# Reshaping a minibinder for a Fibrobacter DUF1353 protein

Our starting design was an 80-residue minibinder that lay against a DUF1353 domain-containing protein from Fibrobacter.

The target: MAVTVKKAWVDRPFVWHRDKDGSRVLMWSDTLHLQLVKDGVEFAAAFRFRGRDSEPGGSGFRCDGLSVPRPLRWFMPDWDDVNELYNLAGAVHDWLYASVGAYGIFTRSECDDIFRGILREAGVSRFKASTADFMVGLFAGCRLHWGNDSYGVRGLVRMETCV

The starting binder: MKPPLLDAILAANAIMREQAADPDLPEDDKVKRMTVEVDDDGIVELSAFYRDGSVRRARIPLDRVDSASDLLEALARAPR

Modelled complex:
Amino acid sequence: MAVTVKKAWVDRPFVWHRDKDGSRVLMWSDTLHLQLVKDGVEFAAAFRFRGRDSEPGGSGFRCDGLSVPRPLRWFMPDWDDVNELYNLAGAVHDWLYASVGAYGIFTRSECDDIFRGILREAGVSRFKASTADFMVGLFAGCRLHWGNDSYGVRGLVRMETCV
Amino acid sequence: MKPPLLDAILAANAIMREQAADPDLPEDDKVKRMTVEVDDDGIVELSAFYRDGSVRRARIPLDRVDSASDLLEALARAPR
Repeated sequence: MAVTVKKAWVDRPFVWHRDKDGSRVLMWSDTLHLQLVKDGVEFAAAFRFRGRDSEPGGSGFRCDGLSVPRPLRWFMPDWDDVNELYNLAGAVHDWLYASVGAYGIFTRSECDDIFRGILREAGVSRFKASTADFMVGLFAGCRLHWGNDSYGVRGLVRMETCV
Repeated sequence: MKPPLLDAILAANAIMREQAADPDLPEDDKVKRMTVEVDDDGIVELSAFYRDGSVRRARIPLDRVDSASDLLEALARAPR
């Protein structure tokens, strides 16, 4: 069944550094918090990403922004300087694909549900979020990214009961 | 084949609800929360946090997980 994002939040804006190639690397380890619902059961999930400067030997979580074809970026920008959840929707979607649904927890369809849900929590309209999901599924090479970790960046998923 | 990790957290939630409703189970033996954790080391870590502050914890290689029952049984065998 589908996964629904009931709530998404960060404790503080992530601190990113933009490299010469235009990609962004997380400087300090940080966490995206999610409240999820599956089959009527609510549970918490936390995605913890390693920062380059905050953990010994850390490679730093890395992303390129939302993978939208260039002609559509006027409609859905690849990065929003003030909306952290918007940026994290794209970054997390790519990471979930690279990690095979964070090491097998989520199906591809559930990863797409999480992507749409984070966009909705970021304030993106239902229409825009569904359009972004459709575009990323067809045009951004998500088939080529399932299980392909081009950056070698990994994270931790923790799920917790809510009773 | 997808490991049944999500099923494990859903089952854990159901177990905790049954425990909460059980008048014969001592409060100190009730689990107040459970976690499932996975990272790039390929290890699944399950934890059950009891109301008395004790913890059961089990670690299982991701490639050895066939069912949610395997995870919960491994947790049940762990020392408290």

The binder's first helix rested L5, L6, I9 and L10 on a largely hydrophobic target surface that included V41, F43, I105, F106 and M159. Its first strand paired, backbone to backbone, with the target strand running from V157 to T161. Just beyond, the binder's loop residue D40 formed salt bridges with target R50 and R154.

Every structure and binding change you will meet here was computed from a model, and none was measured. Each mutant was built from the best design so far and compared with it, and all substitutions were in the binder.

## 1. I9K, L10W and L62R

I9 had packed on target F43, M159, E160 and T161, L10 on target K38, V41 and F43, and L62 on target Y103. With these substitutions, the predicted affinity fell sharply. The model found no convincing placement for the binder. A charge and a bulky ring on the helix's hydrophobic face were plausible culprits, though we could not separate them from L62R.

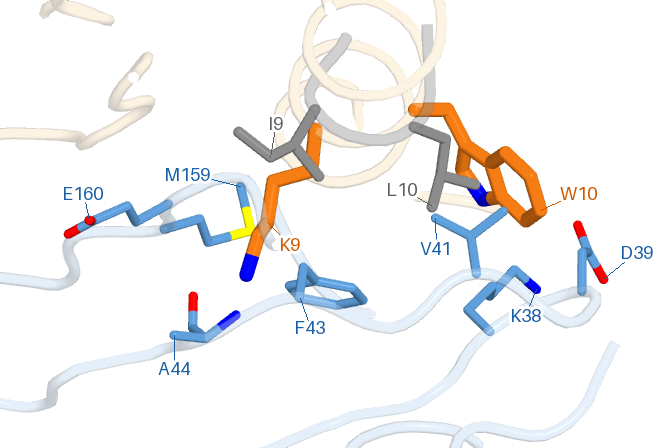
I9K and L10W overlaid on the earlier pose near target V41, F43 and M159, with old side chains gray, new ones orange and target residues blue. These views use one predicted model apiece and draw its polar contacts as dashes; the text goes by what most predictions agree on, which may be fewer bonds.

## 2. E37L, V38S and D40I

E37 had touched target L156 and R158, V38 had lain on target Y103 and I105, and D40 had paired with the two target arginines. The computed outcome was a less stable complex. L37 kept the same neighbors and S38 hydrogen-bonded to the backbone of target Y103. Isoleucine, being uncharged, gave up the salt bridges, which may have been part of the cost.

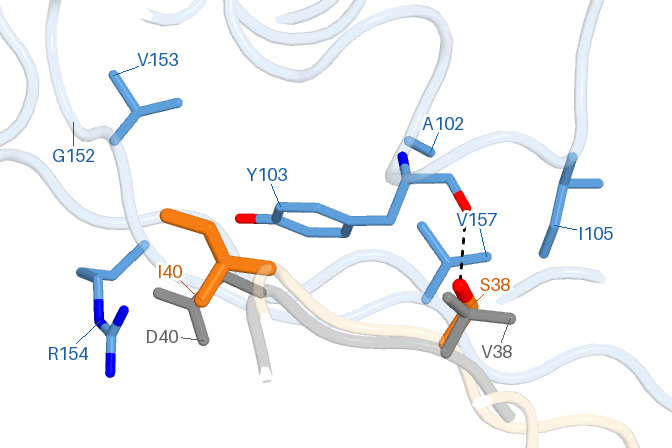
V38S and D40I beside target Y103, I105 and R154.

## 3. L10A, D39L and L62M

L10 had spanned target K38, V41 and F43, while D39 touched target L156 and L62 touched target Y103. Carrying these substitutions, the binder was predicted to attach about as firmly as before. A10 retained only V41, and L39 and M62 made little contact. The binder's M1 settled onto target K38, F43 and F106, perhaps making up for the smaller side chain.

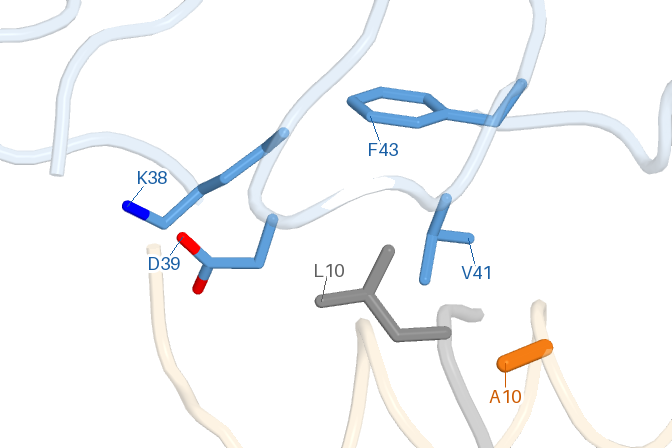
L10A facing target K38, V41 and F43.

## 4. V38Y and D39S

V38 had sat against target Y103 and I105, and D39 against target L156. In the model, this pair made for an essentially unchanged binder. Y38 left Y103 but kept I105 and the backbone hydrogen bond to target V157, and S39 still touched L156. Preserving the strand pairing probably helped the design tolerate the ring.

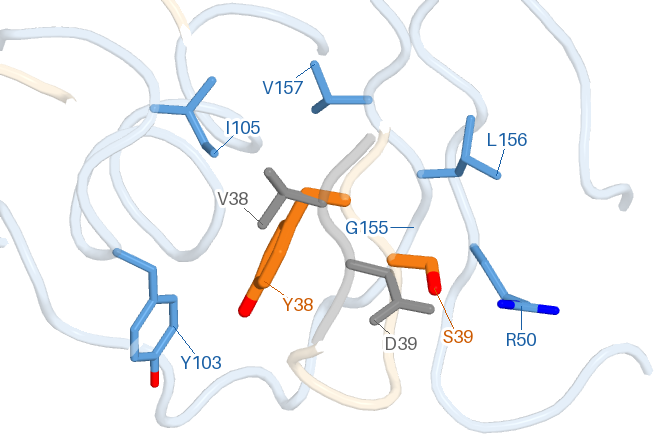
V38Y and D39S near target I105, L156 and V157.

## 5. K2R, V36L and D40Y

K2 had touched target T107 and formed a salt bridge with target E110. V36 had packed on target M159, and D40 had held target R50 and R154. Honestly, this mutant looked like a wash in the prediction. R2 lost its old partners, and L36 kept only the backbone bond to M159. Y40 spread over target R50, R154, G155 and L156, so broad aromatic packing may have stood in for charge pairing.

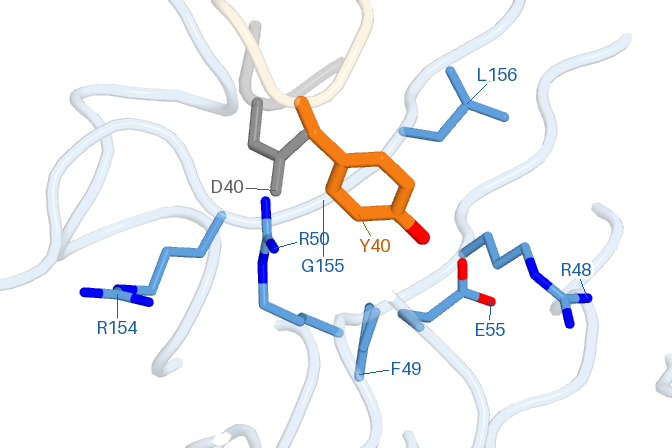
D40Y among target R50, R154 and L156, with the old binder overlaid on the new pose.

## 6. L6W and R17V

L6 had nestled against target K38, F43 and F106, whereas R17 had no lasting partner. With this pair, the modelled affinity fell. W6 lost F106, reached target I105 and hydrogen-bonded to target D39, while V17 stayed out of contact. The whole binder shifted, suggesting that tryptophan was too large to fit where leucine had.

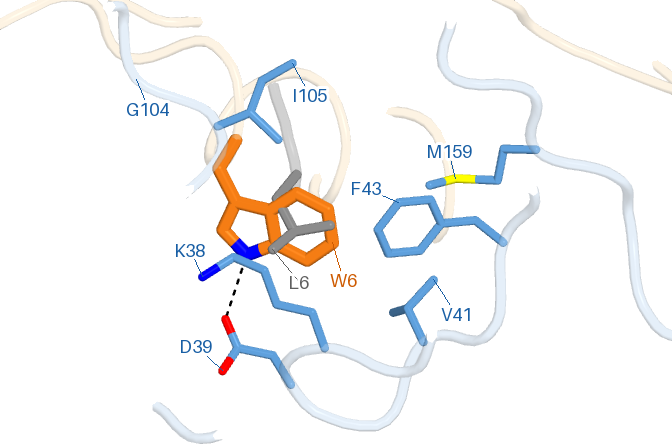
L6W near target K38, D39, F43 and I105.

## 7. M34K and V36M

These strand residues had formed backbone hydrogen bonds with target T161 and M159, respectively, and V36 had also packed on M159. The predicted result was a destabilized complex. The pairing survived and M36 reached target I105, but binder I9 lost target F43, E160 and T161. The longer methionine may have crowded the helix, although the contacts did not establish a cause.

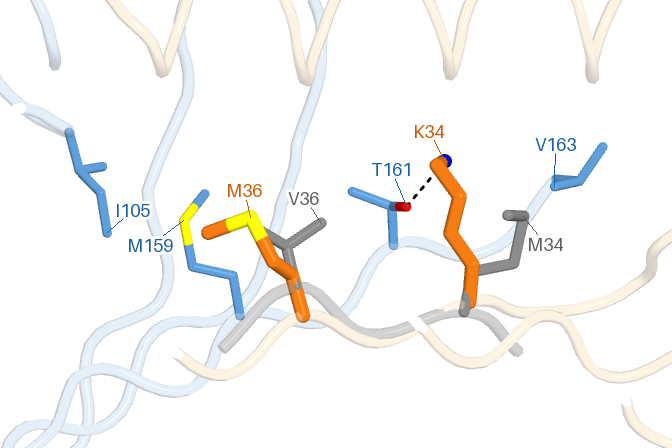
V36M and M34K alongside target I105, M159 and T161.

## 8. R33Y and V38S

R33 had made a salt bridge with target E160, and V38 had packed on target Y103 and I105. The binder carrying both was expected to hold on with roughly equal firmness. Y33 still lay against E160, and S38 again bonded to the Y103 backbone. Serine thus seemed tolerable here, pointing toward E37L or D40I as the trouble in mutant 2. I9 lost the same contacts as in mutant 7, so that loss alone was a poor guide.

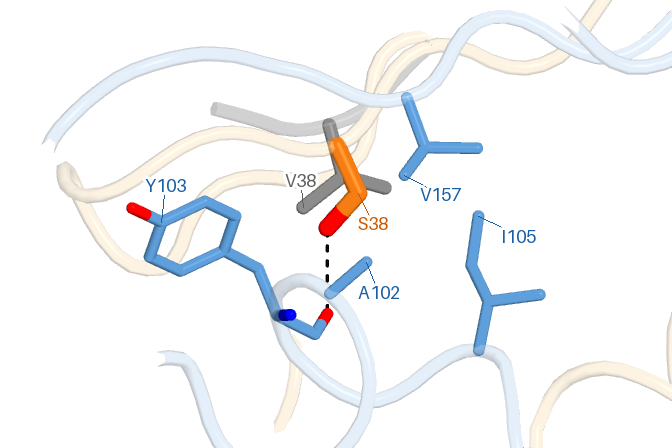
V38S next to target Y103, I105 and V157.

## 9. R17Y and E37D

R17 had made no stable contact, while E37 had lain across target L156 and R158. Against the target, these made for a worse predicted binder. Y17 found target V163, and D37 gained a salt bridge with R158 but let go of L156. Glutamate's extra reach may have mattered, yet the contacts offered no clear explanation.

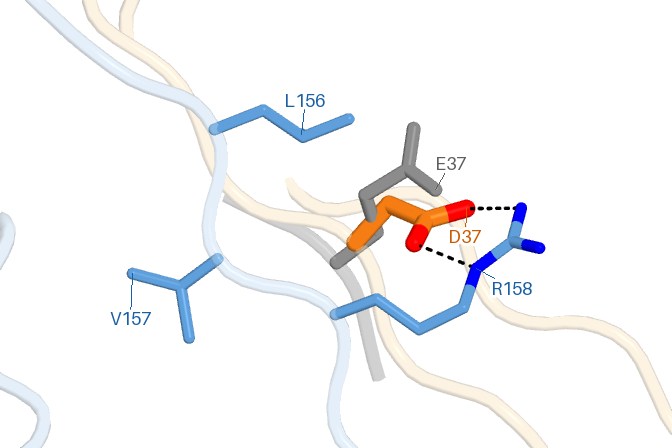
D37, from the E37D substitution, beside target L156 and R158.

## 10. A12S and D40G

A12 had only grazed target T161, while D40 had engaged target R50, Y103 and R154. Frankly, the computed result looked like a step backward. S12 remained marginal, and G40 offered just a backbone hydrogen bond to Y103. Glycine could supply neither aspartate's charge nor tyrosine's packing, which made it the likelier cause.

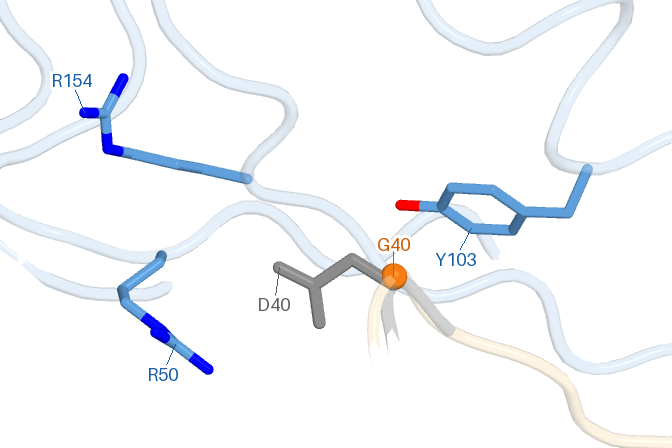
D40G near target R50, Y103 and R154.

## 11. I9T and L62V

I9 had touched target F43 and the stretch from M159 to T161, and L62 had touched target Y103. With both shortened, the predicted affinity stayed about where it was. T9 kept only M159, and V62 just brushed Y103. Binder L5 and L6 gained backbone hydrogen bonds to target G104 and I105, possibly offsetting the lost packing.

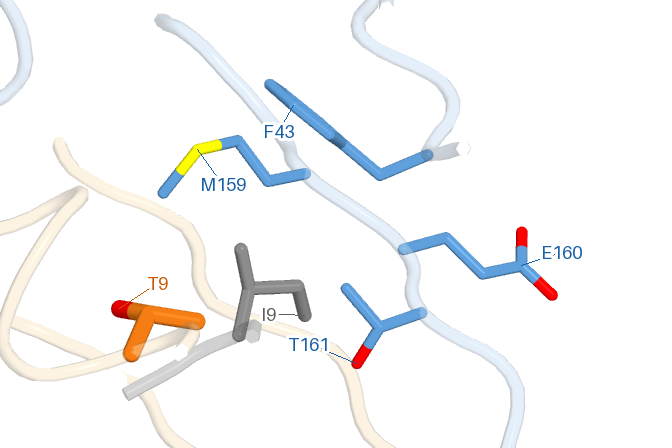
I9T facing target F43, M159 and T161.

## 12. E37R, V38N and D39E

E37 and D39 had shared target L156, E37 had also touched target R158, and V38 had paired with target V157. The modelled outcome was a severely destabilized complex, with no reliable pose to inspect. Arginine placed beside R158 could have been repelled, and asparagine generally favors strands less than valine does, but neither idea was tested alone.

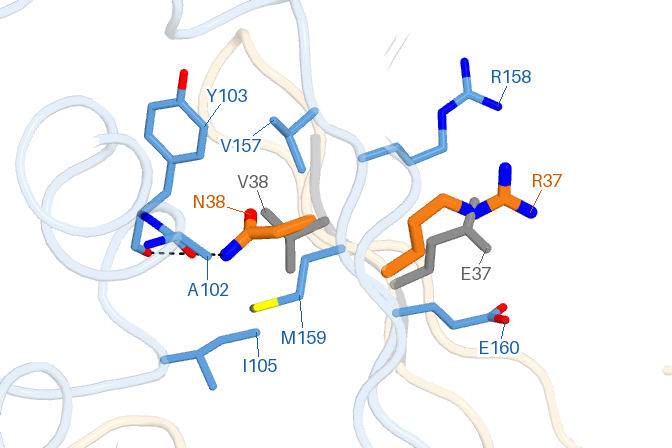
V38N and E37R near target I105, V157 and R158.

## 13. L5W and V36I

L5 had rested on target I105, and V36 on target M159. With these in place, the binder was predicted to attach less firmly. W5 touched target G104 as well as I105, while I36 kept its backbone bond but lost its packing. Binder L10 and M16 also lost target F43 and V163, respectively. Added bulk may have unsettled the helix.

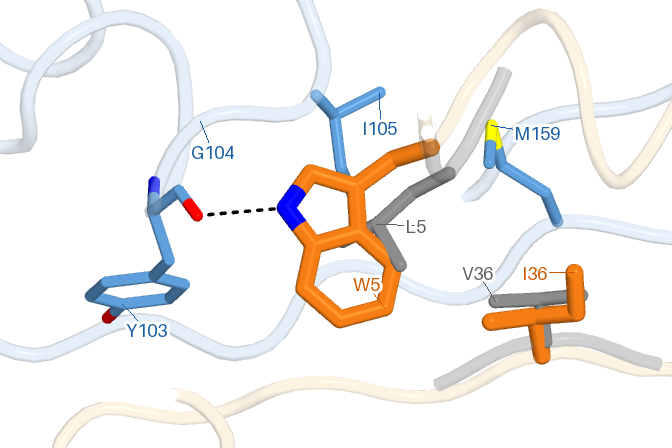
L5W and V36I around target G104, I105 and M159.

## 14. L5T, L10Y and N13H

Along the helix, L5 had touched target I105, L10 target K38, V41 and F43, and N13 target V41 and T161. Together these made for a far worse binder in the model, which could not place it with confidence. As in mutant 1, a large ring had replaced L10, hinting at limited room there. Losing the hydrophobic L5 may also have hurt.

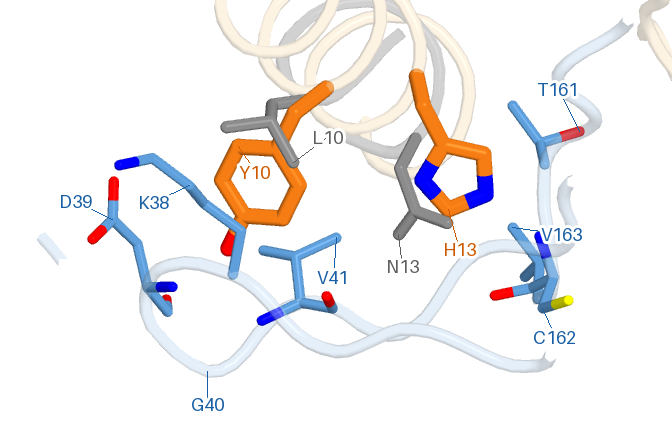
N13H and L10Y overlaid on the earlier pose near target K38, V41 and T161.

## 15. N13H and G42A

N13 had packed on target V41 and T161, and G42, in the second strand, had no regular target contact. Honestly, this mutant looked like a predicted improvement, and both substitutions were carried forward.

H13 packed on target V41 and V163 and hydrogen-bonded to the backbone of target C162. Histidine's ability to do both probably suited this spot. A42 had no steady contact, but might have stiffened the binder, so the credit could not be assigned. The result also suggested that L5T or L10Y lay behind the drop in mutant 14.

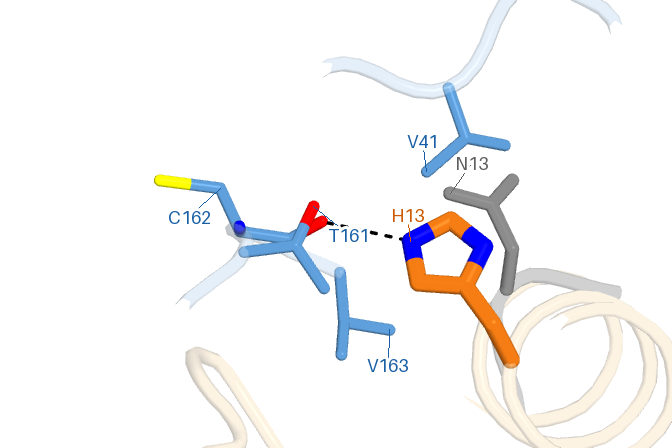
N13H near target V41, C162 and V163, with the old binder overlaid on the new pose.

## 16. H13L, R33F and V38W

In the new best design so far, H13 had bonded to target C162, R33 had paired with target E160, and V38 had packed on target Y103 and I105. With these substitutions, the expected affinity dropped steeply. L13 touched only target T161, F33 lost the salt bridge, and W38 packed on target I105 and V157 without the backbone bond. Tyrosine had been tolerated at both 33 and 38, so I would suspect the lost hydrogen bonds more than aromatic character itself.

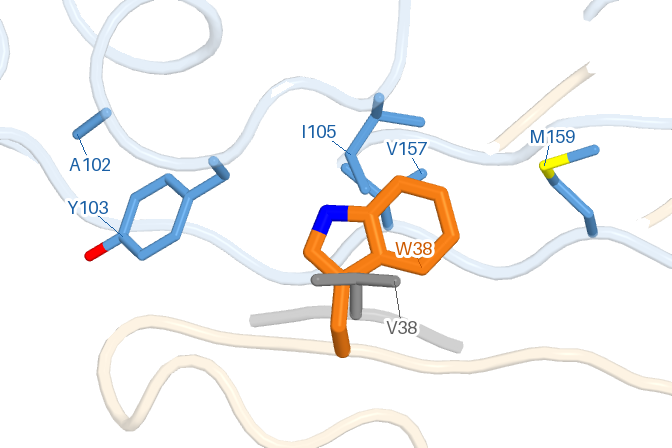
V38W among target Y103, I105 and V157.

## 17. M34N, D40E and E45T

M34 had paired with and packed on target T161, and E45 had no steady partner. In this background, D40 had touched target Y103, R154 and G155 but lacked its original salt bridges. The computed outcome was a more stable complex, and all three substitutions were kept.

N34 preserved the backbone pairing, and T45 stayed clear of the target. E40 formed a salt bridge with target R50, made a backbone hydrogen bond to Y103, and packed on R154 and G155. Glutamate's extra carbon plausibly brought the charge within reach, though it was never tested alone.

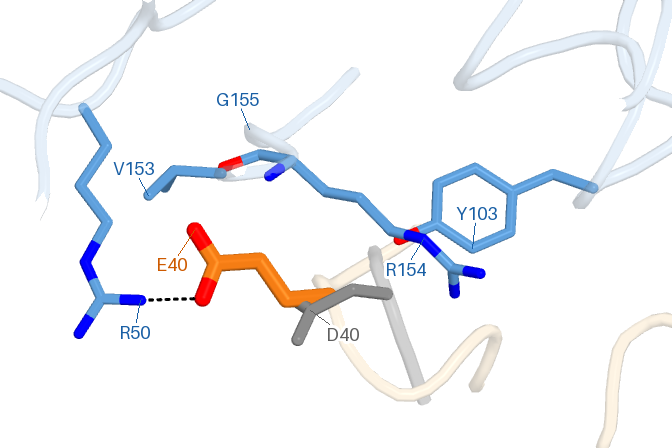
D40E beside target R50, Y103, R154 and G155.

## What this target wants

Mutant 17 was the best design overall, carrying N13H, M34N, D40E, G42A and E45T. It was predicted to bind better than the start, with a confidently modelled interface.

The final binder: MKPPLLDAILAAHAIMREQAADPDLPEDDKVKRNTVEVDEDAIVTLSAFYRDGSVRRARIPLDRVDSASDLLEALARAPR

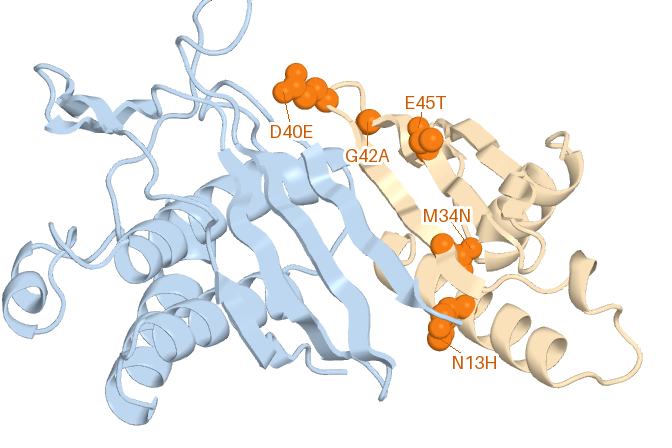
The final complex, with the target pale blue, the binder pale orange and side chains that differ from the start as orange spheres.

So what did the predictions favor? Since substitutions always came in groups, take these as tendencies. On the binder's helix, they favored moderately sized hydrophobic residues: L5 on target I105, L6 on target F43 and F106, and L10 on target K38 and V41. Smaller side chains were tolerated at 9 and 10. At 13, they favored histidine, which could pack while bonding to the target's C162 backbone.

On the strand, they favored intact backbone pairing from binder positions 34, 36 and 38 to target T161, M159 and V157. Valine served at 36 and 38, though 38 also accepted serine or tyrosine, and every mutant that replaced E37 fared worse. At 40, they favored a side chain that engaged target R50 and R154, with glutamate in the best design.

The choices to avoid, going by the company they kept, were large rings at 5, 6 and 10, lysine at 9, arginine at 37, tryptophan or asparagine at 38, and glycine or isoleucine at 40.